# A minibinder for the LIM domain of DA1-related 6

Let's begin with the surface the binder covers: mostly loops, rich in cysteine and glycine, with a phenylalanine, a histidine and a patch of basic side chains. It belongs to the LIM zinc-binding domain of Protein DA1-related 6, from Arabidopsis thaliana.

Here is the target: SLCGGCNFAVEHGGSVNILGVLWHPGCFCCRACHKPIAIHDIENHVSNSRGKFHKSCYERYCYVCKEKKMKT

And here is our starting binder, a helical protein of 84 residues: SISEAGAAQLMNNATAQTVMARRRAAANGEDPEEVLRRMEAIADQLEDALDPGSYERIERAIDKLPPEFRENMRRNLERIRRQQ

Structure prediction before any mutation:
Amino acid sequence: SLCGGCNFAVEHGGSVNILGVLWHPGCFCCRACHKPIAIHDIENHVSNSRGKFHKSCYERYCYVCKEKKMKT
Amino acid sequence: SISEAGAAQLMNNATAQTVMARRRAAANGEDPEEVLRRMEAIADQLEDALDPGSYERIERAIDKLPPEFRENMRRNLERIRRQQ
Repeated sequence: SLCGGCNFAVEHGGSVNILGVLWHPGCFCCRACHKPIAIHDIENHVSNSRGKFHKSCYERYCYVCKEKKMKT
Repeated sequence: SISEAGAAQLMNNATAQTVMARRRAAANGEDPEEVLRRMEAIADQLEDALDPGSYERIERAIDKLPPEFRENMRRNLERIRRQQ
């Protein structure tokens, strides 16, 4: 089976299942801080065309607003 | 052009590869912070290529990845294109 993040093979004993997809423990991670999005954070995390983010990281960085087309 | 779901899949792929590359660099005695910076620069170029989502621009951004990640992301892009 392939990891939902890195798209490399996932071994059964070293993976987590999130919404029916297998992930290496570190591959379900925030683009802003490069740390895992913990199970208790999943409900509130941000997922869009720019990636996945902890809610607090997204609010602090505003990746969409930092792009030239969003700020001009 | 690539869909929002397809773009999200590619950015998830890039983020995971960045984390993996940093960890592998540390294990291999390479400078993990330099590798992180390089992977983040490529991820930024990929993100820029996604608006307006030109496949040509996306492919050029993918070509900048280290060889071990490049083919993996090309296969992911091809899968995304077939699903659309």

Every structure and outcome I describe is computed, and experiments might tell another story. Each design makes swaps in the best binder so far, which I call the template, and is compared with it.

## Helix 4 and the binder's periphery

We start with N72Q. In the binder's helix 4, Asn72 hydrogen-bonds to the backbone of target Asn7 and rests against Asn7 and Phe8. The design ranks worse. Gln72 still touches Phe8 but bonds to the target's Cys6 backbone, while binder Met20 loses Cys6 and Phe8. The longer side chain may shift the surrounding fit.

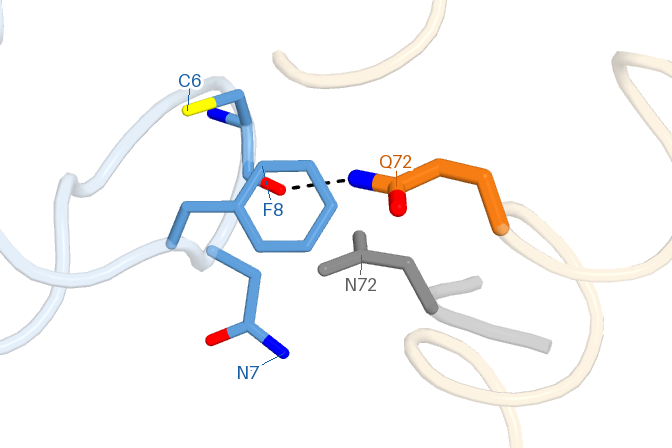
N72Q beside target Cys6, Asn7 and Phe8, with the old side chain gray, the new one orange and target residues blue. Only one of the repeated predictions is pictured each time, with dashes for its possible hydrogen bonds; the text follows the consensus of the predictions, so the two can differ.

Next come Q45E in helix 2, and S54D and P67G in loops. None of the old residues holds a steady target contact. This design outperforms the template in silico and replaces it. The new residues also stay off the target, but binder Asp44 gains a salt bridge to target Lys68, and binder Glu68 reaches target Phe8. Added negative charge may suit this basic surface, though we cannot credit any single swap.

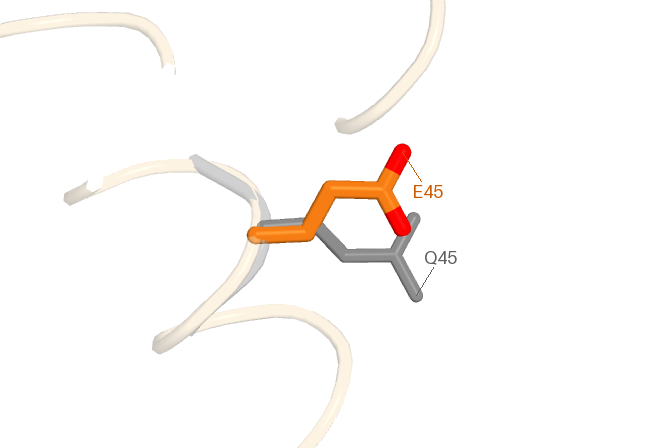
Q45E, with no target residue near enough to draw.

## The target's N-terminal loop

Now take N13L with D48E. Binder Asn13, in helix 1, hydrogen-bonds to the backbone of target Gly5 and Cys6, while binder Asp48 grazes target Lys68. The predicted loss is large. Leu13 merely leans on Cys6, Glu48 has no lasting partner, and binder Ala16 loses Gly5 and Cys6. I suspect the missing hydrogen bonds, but this design cannot separate the swaps.

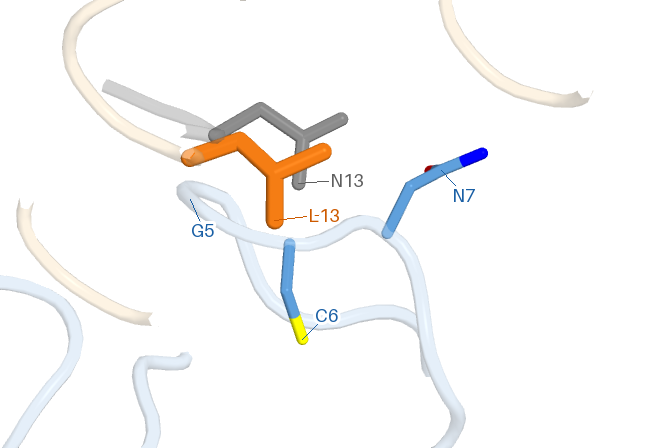
N13L with target Gly5, Cys6 and Asn7.

N76K changes a helix 4 asparagine that lies against target Asn7. The ranking hardly moves. Lys76 touches Asn7 too, so this contact apparently does not require an amide.

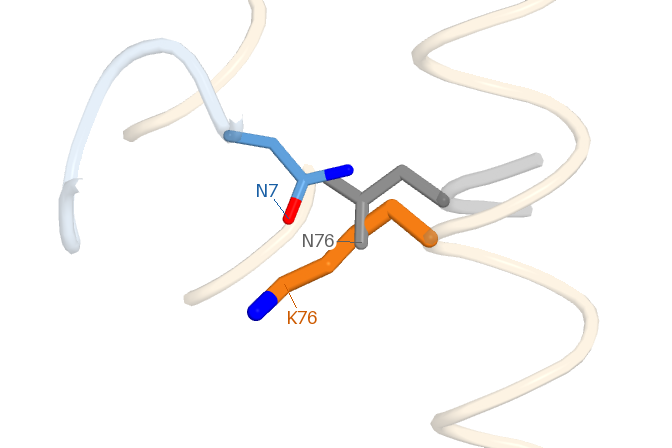
N76K next to target Asn7.

## Helix 2 and the basic patch

Consider D48A, Y55E and G67P together. Binder Asp48 only brushes target Lys68, and binder Tyr55 and Gly67 make no steady contact. Predicted binding is about the same. None of the replacements engages the target, and binder Asp44 trades target Lys68 for Tyr63, perhaps an even exchange.

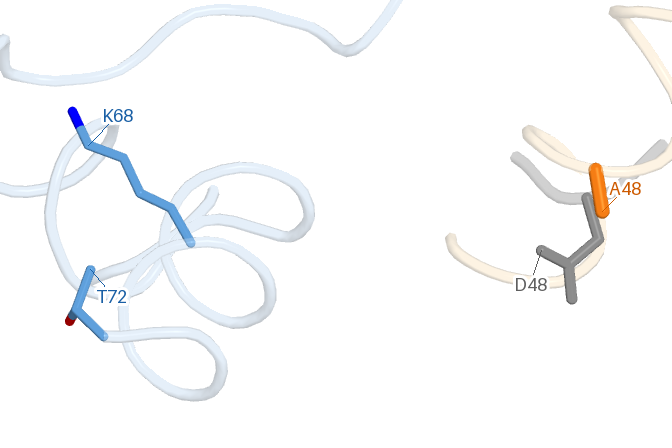
D48A with target Lys68 and Thr72.

What about D44E? Binder Asp44 forms salt bridges with target Arg31 and Lys68. This design probably underperforms in silico. Glu44 keeps the charge, yet makes neither bridge and only skims Arg31. Its extra length seems to misplace the carboxylate without offering useful packing in return.

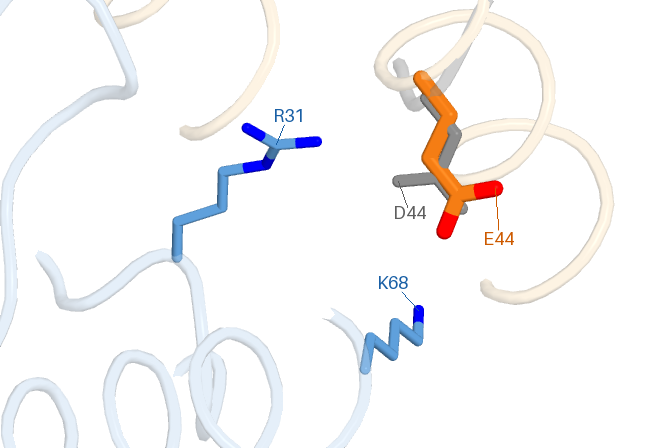
D44E with target Arg31 and Lys68.

## The middle of helix 1 and its surroundings

With V19H, we replace a binder valine that sits against target His34. By the model, the design is less likely to bind. His19 moves to target Gly26 and Cys29, bonding to the Gly26 backbone, and binder Glu40 loses its hydrogen bond to His34. The new bond probably fails to repay the disruption around His34.

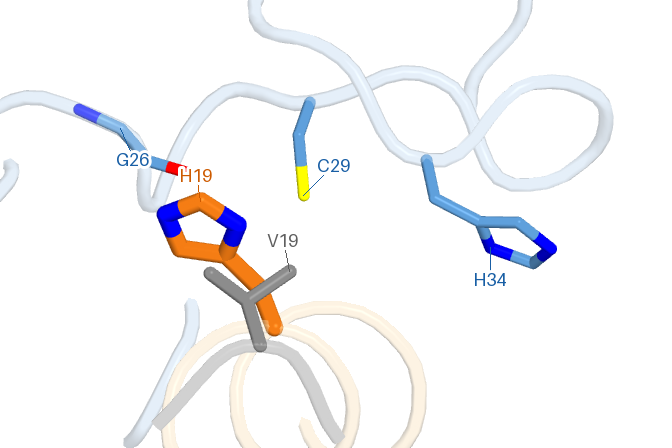
V19H among target Gly26, Cys29 and His34.

The next design combines A16S, P52A and G67P. Binder Ala16 nestles against target Gly5, Cys6 and Cys27; binder Pro52 and Gly67 have no regular target partner. It ranks about level with the template. Ser16 keeps the packing and bonds to the Cys27 backbone, but binder Asn13 loses its bond to Cys6. Gains and losses may cancel.

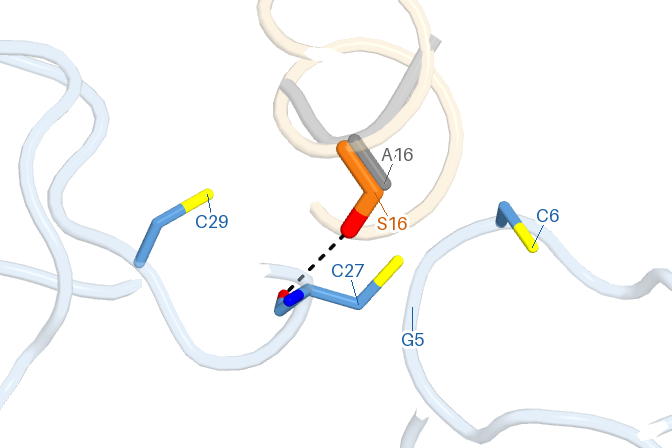
A16S with target Gly5, Cys6, Cys27 and Cys29.

Now pair V19M with D44W, changing the valine on target His34 and the aspartate bridging target Arg31 and Lys68. There is no clear predicted gain or loss. Met19 keeps His34 and adds target Cys29, while Trp44 lies across target Tyr61, Val64, Cys65 and Lys68. New packing may offset the lost bridges, although either swap could mask the other's effect.

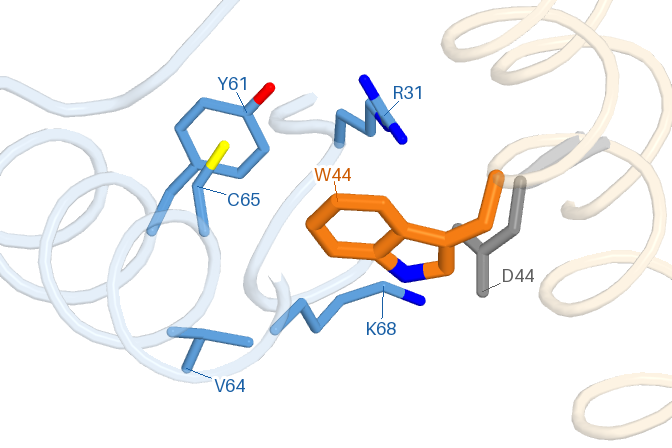
D44W with target Arg31, Tyr61, Val64, Cys65 and Lys68.

Then we have A14I and P52A, in helices 1 and 2, where neither old residue steadily touches the target. The design ranks better and becomes the template. Ile14 and Ala52 make no steady contact either. Binder Gln17, however, now meets target Cys6 and Phe8, taking over the Cys6 backbone bond from binder Asn13. The effect may be indirect, through helix shape or stability; the contacts don't say which swap matters.

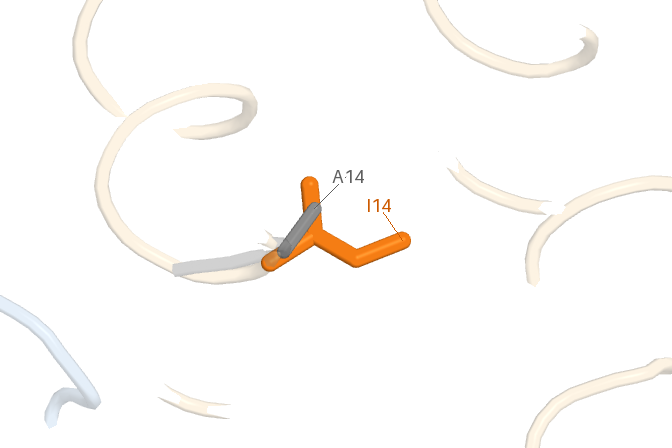
A14I, with no target residue within drawing range.

## Where helix 1 meets the target's loops

Take N12E, N13Y and V19F. Binder Asn12 touches target Lys52, binder Asn13 bonds to target Gly5, and binder Val19 rests on target Cys29 and His34. This design ranks far worse. The model cannot place the binder with confidence, so I have no new contacts to interpret. The aromatic rings may be too bulky, but no swap is isolated.

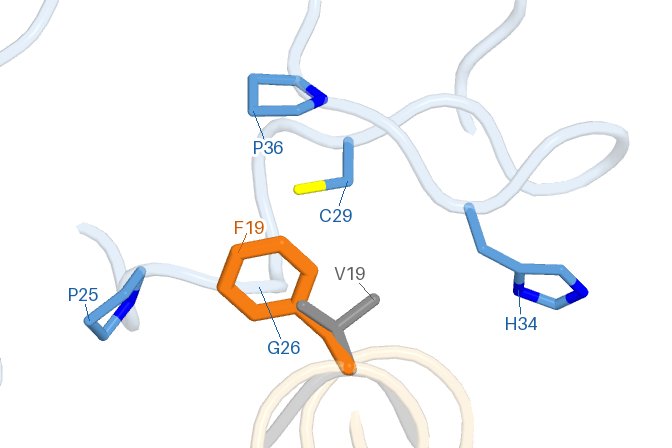
V19F with target Pro25, Gly26, Cys29, His34 and Pro36, the old binder overlaid on the new pose.

Another combination is N13E, M20L and F69L. Besides Asn13's bonding to target Gly5, this involves binder Met20, on target Cys6, Phe8 and Cys27, and binder Phe69, also on Phe8. It is predicted to bind far more weakly. Again no reliable arrangement emerges. Losing the asparagine, reshaping the packing around Phe8, or both could be responsible.

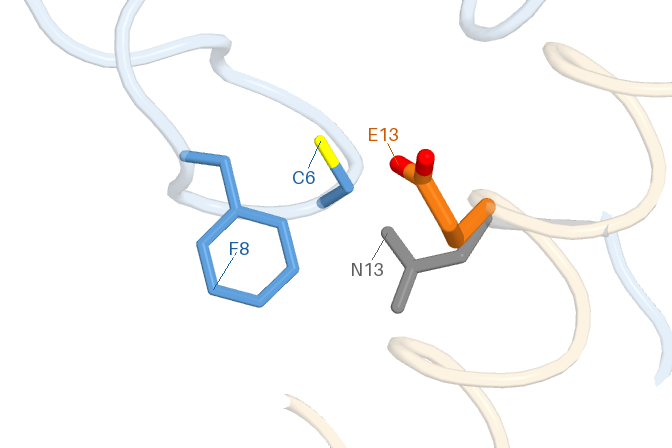
N13E with target Cys6 and Phe8, the old binder overlaid on the new pose.

Here is N13L alone. Binder Asn13 holds the backbone of target Gly5 through both its side chain and its own backbone. The result is a large predicted loss, this time from a single swap. Leu13 touches target Cys6 without those bonds, binder Ala16 loses Gly5 and Cys6, and binder Gln17 loses its bond to Cys6. Leucine's side chain cannot hydrogen-bond, so I infer that the asparagine seats this stretch of helix against the loop.

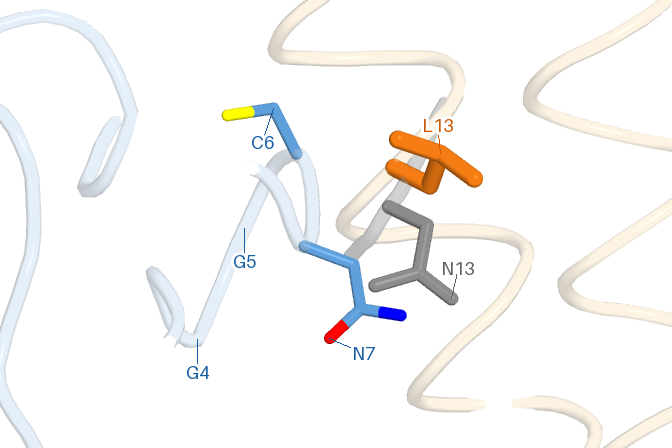
N13L with target Gly4, Gly5, Cys6 and Asn7.

One helical turn along is Q17H. Binder Gln17 bonds to the backbone of target Cys6 and contacts Cys6 and Phe8. This design is predicted to bind more tightly, and it becomes the template. His17 keeps the bond and packing at Cys6 but gives up Phe8, while binder Thr15 picks up target Cys29. Perhaps the less flexible histidine makes that bond at a lower entropic cost.

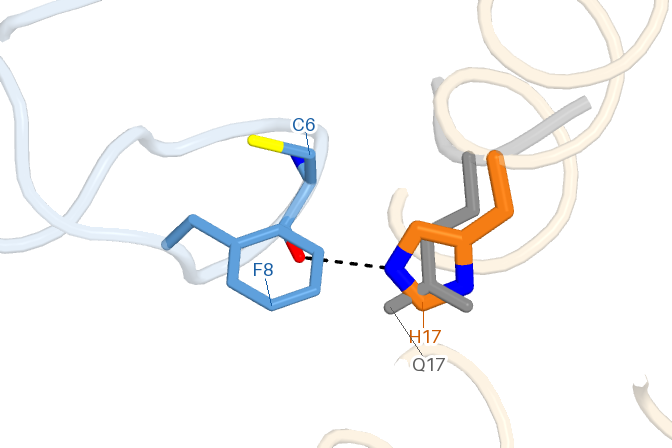
Q17H beside target Cys6 and Phe8.

A8L enlarges a binder alanine that scarcely reaches target Asn48 and Ser49. In silico, the design performs much like the template, which stays. Leu8 contacts target Ser47, Asn48 and Gly51, but this polar edge may offer a hydrophobic side chain little reward.

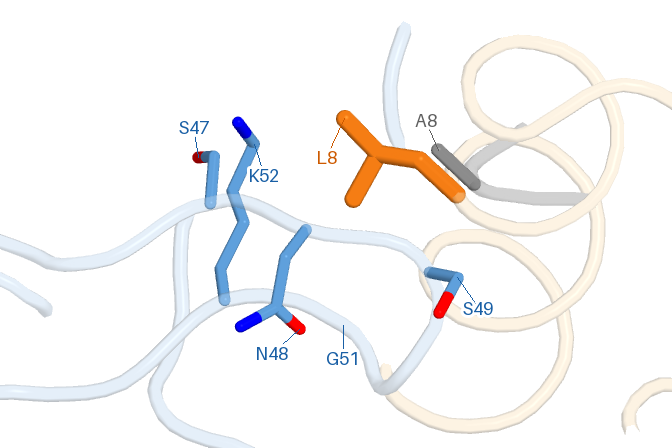
A8L with target Ser47, Asn48, Ser49, Gly51 and Lys52.

## The whole interface

The best design carries A14I, Q17H, Q45E, P52A, S54D and P67G. It ranks far better than the start, and its interface is confidently predicted.

Its sequence is: SISEAGAAQLMNNITAHTVMARRRAAANGEDPEEVLRRMEAIADELEDALDAGDYERIERAIDKLPGEFRENMRRNLERIRRQQ

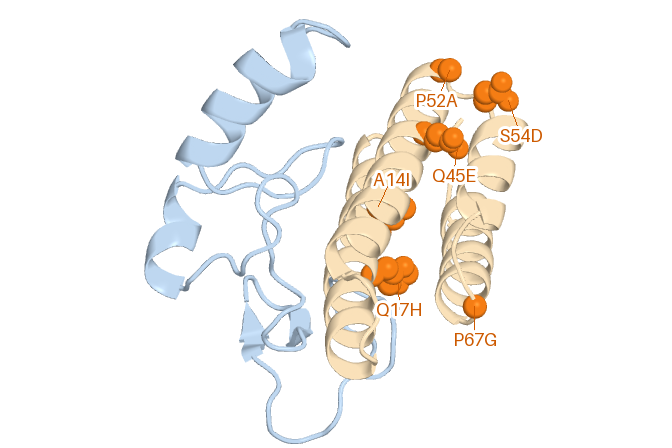
The final complex, with the target pale blue, the binder pale orange and side chains that differ from the start as orange spheres.

So what does this target want? The predictions favor hydrogen bonds to the backbone of its N-terminal loop: binder Asn13 to target Gly5, binder His17 to target Cys6, and binder Asn72 to target Asn7.

Around those bonds, the favored binder has a small residue at 16, hydrophobic Met20 and Phe69 on target Phe8, and nonpolar Val19 joining Leu36 and Glu40 at target His34. Its acidic Asp44, Glu47 and Asp51 meet the target's Arg31 and Arg50. Several of these positions are never varied alone, so their roles rest on modelled contacts. Swaps away from the interface can also bring predicted gains.

The predictions argue most strongly against leucine at binder position 13. They also disfavor histidine at 19, and lengthening the side chain by a methylene at 72 and probably at 44. On this surface, a polar group seems to need the proper reach as much as the proper chemistry.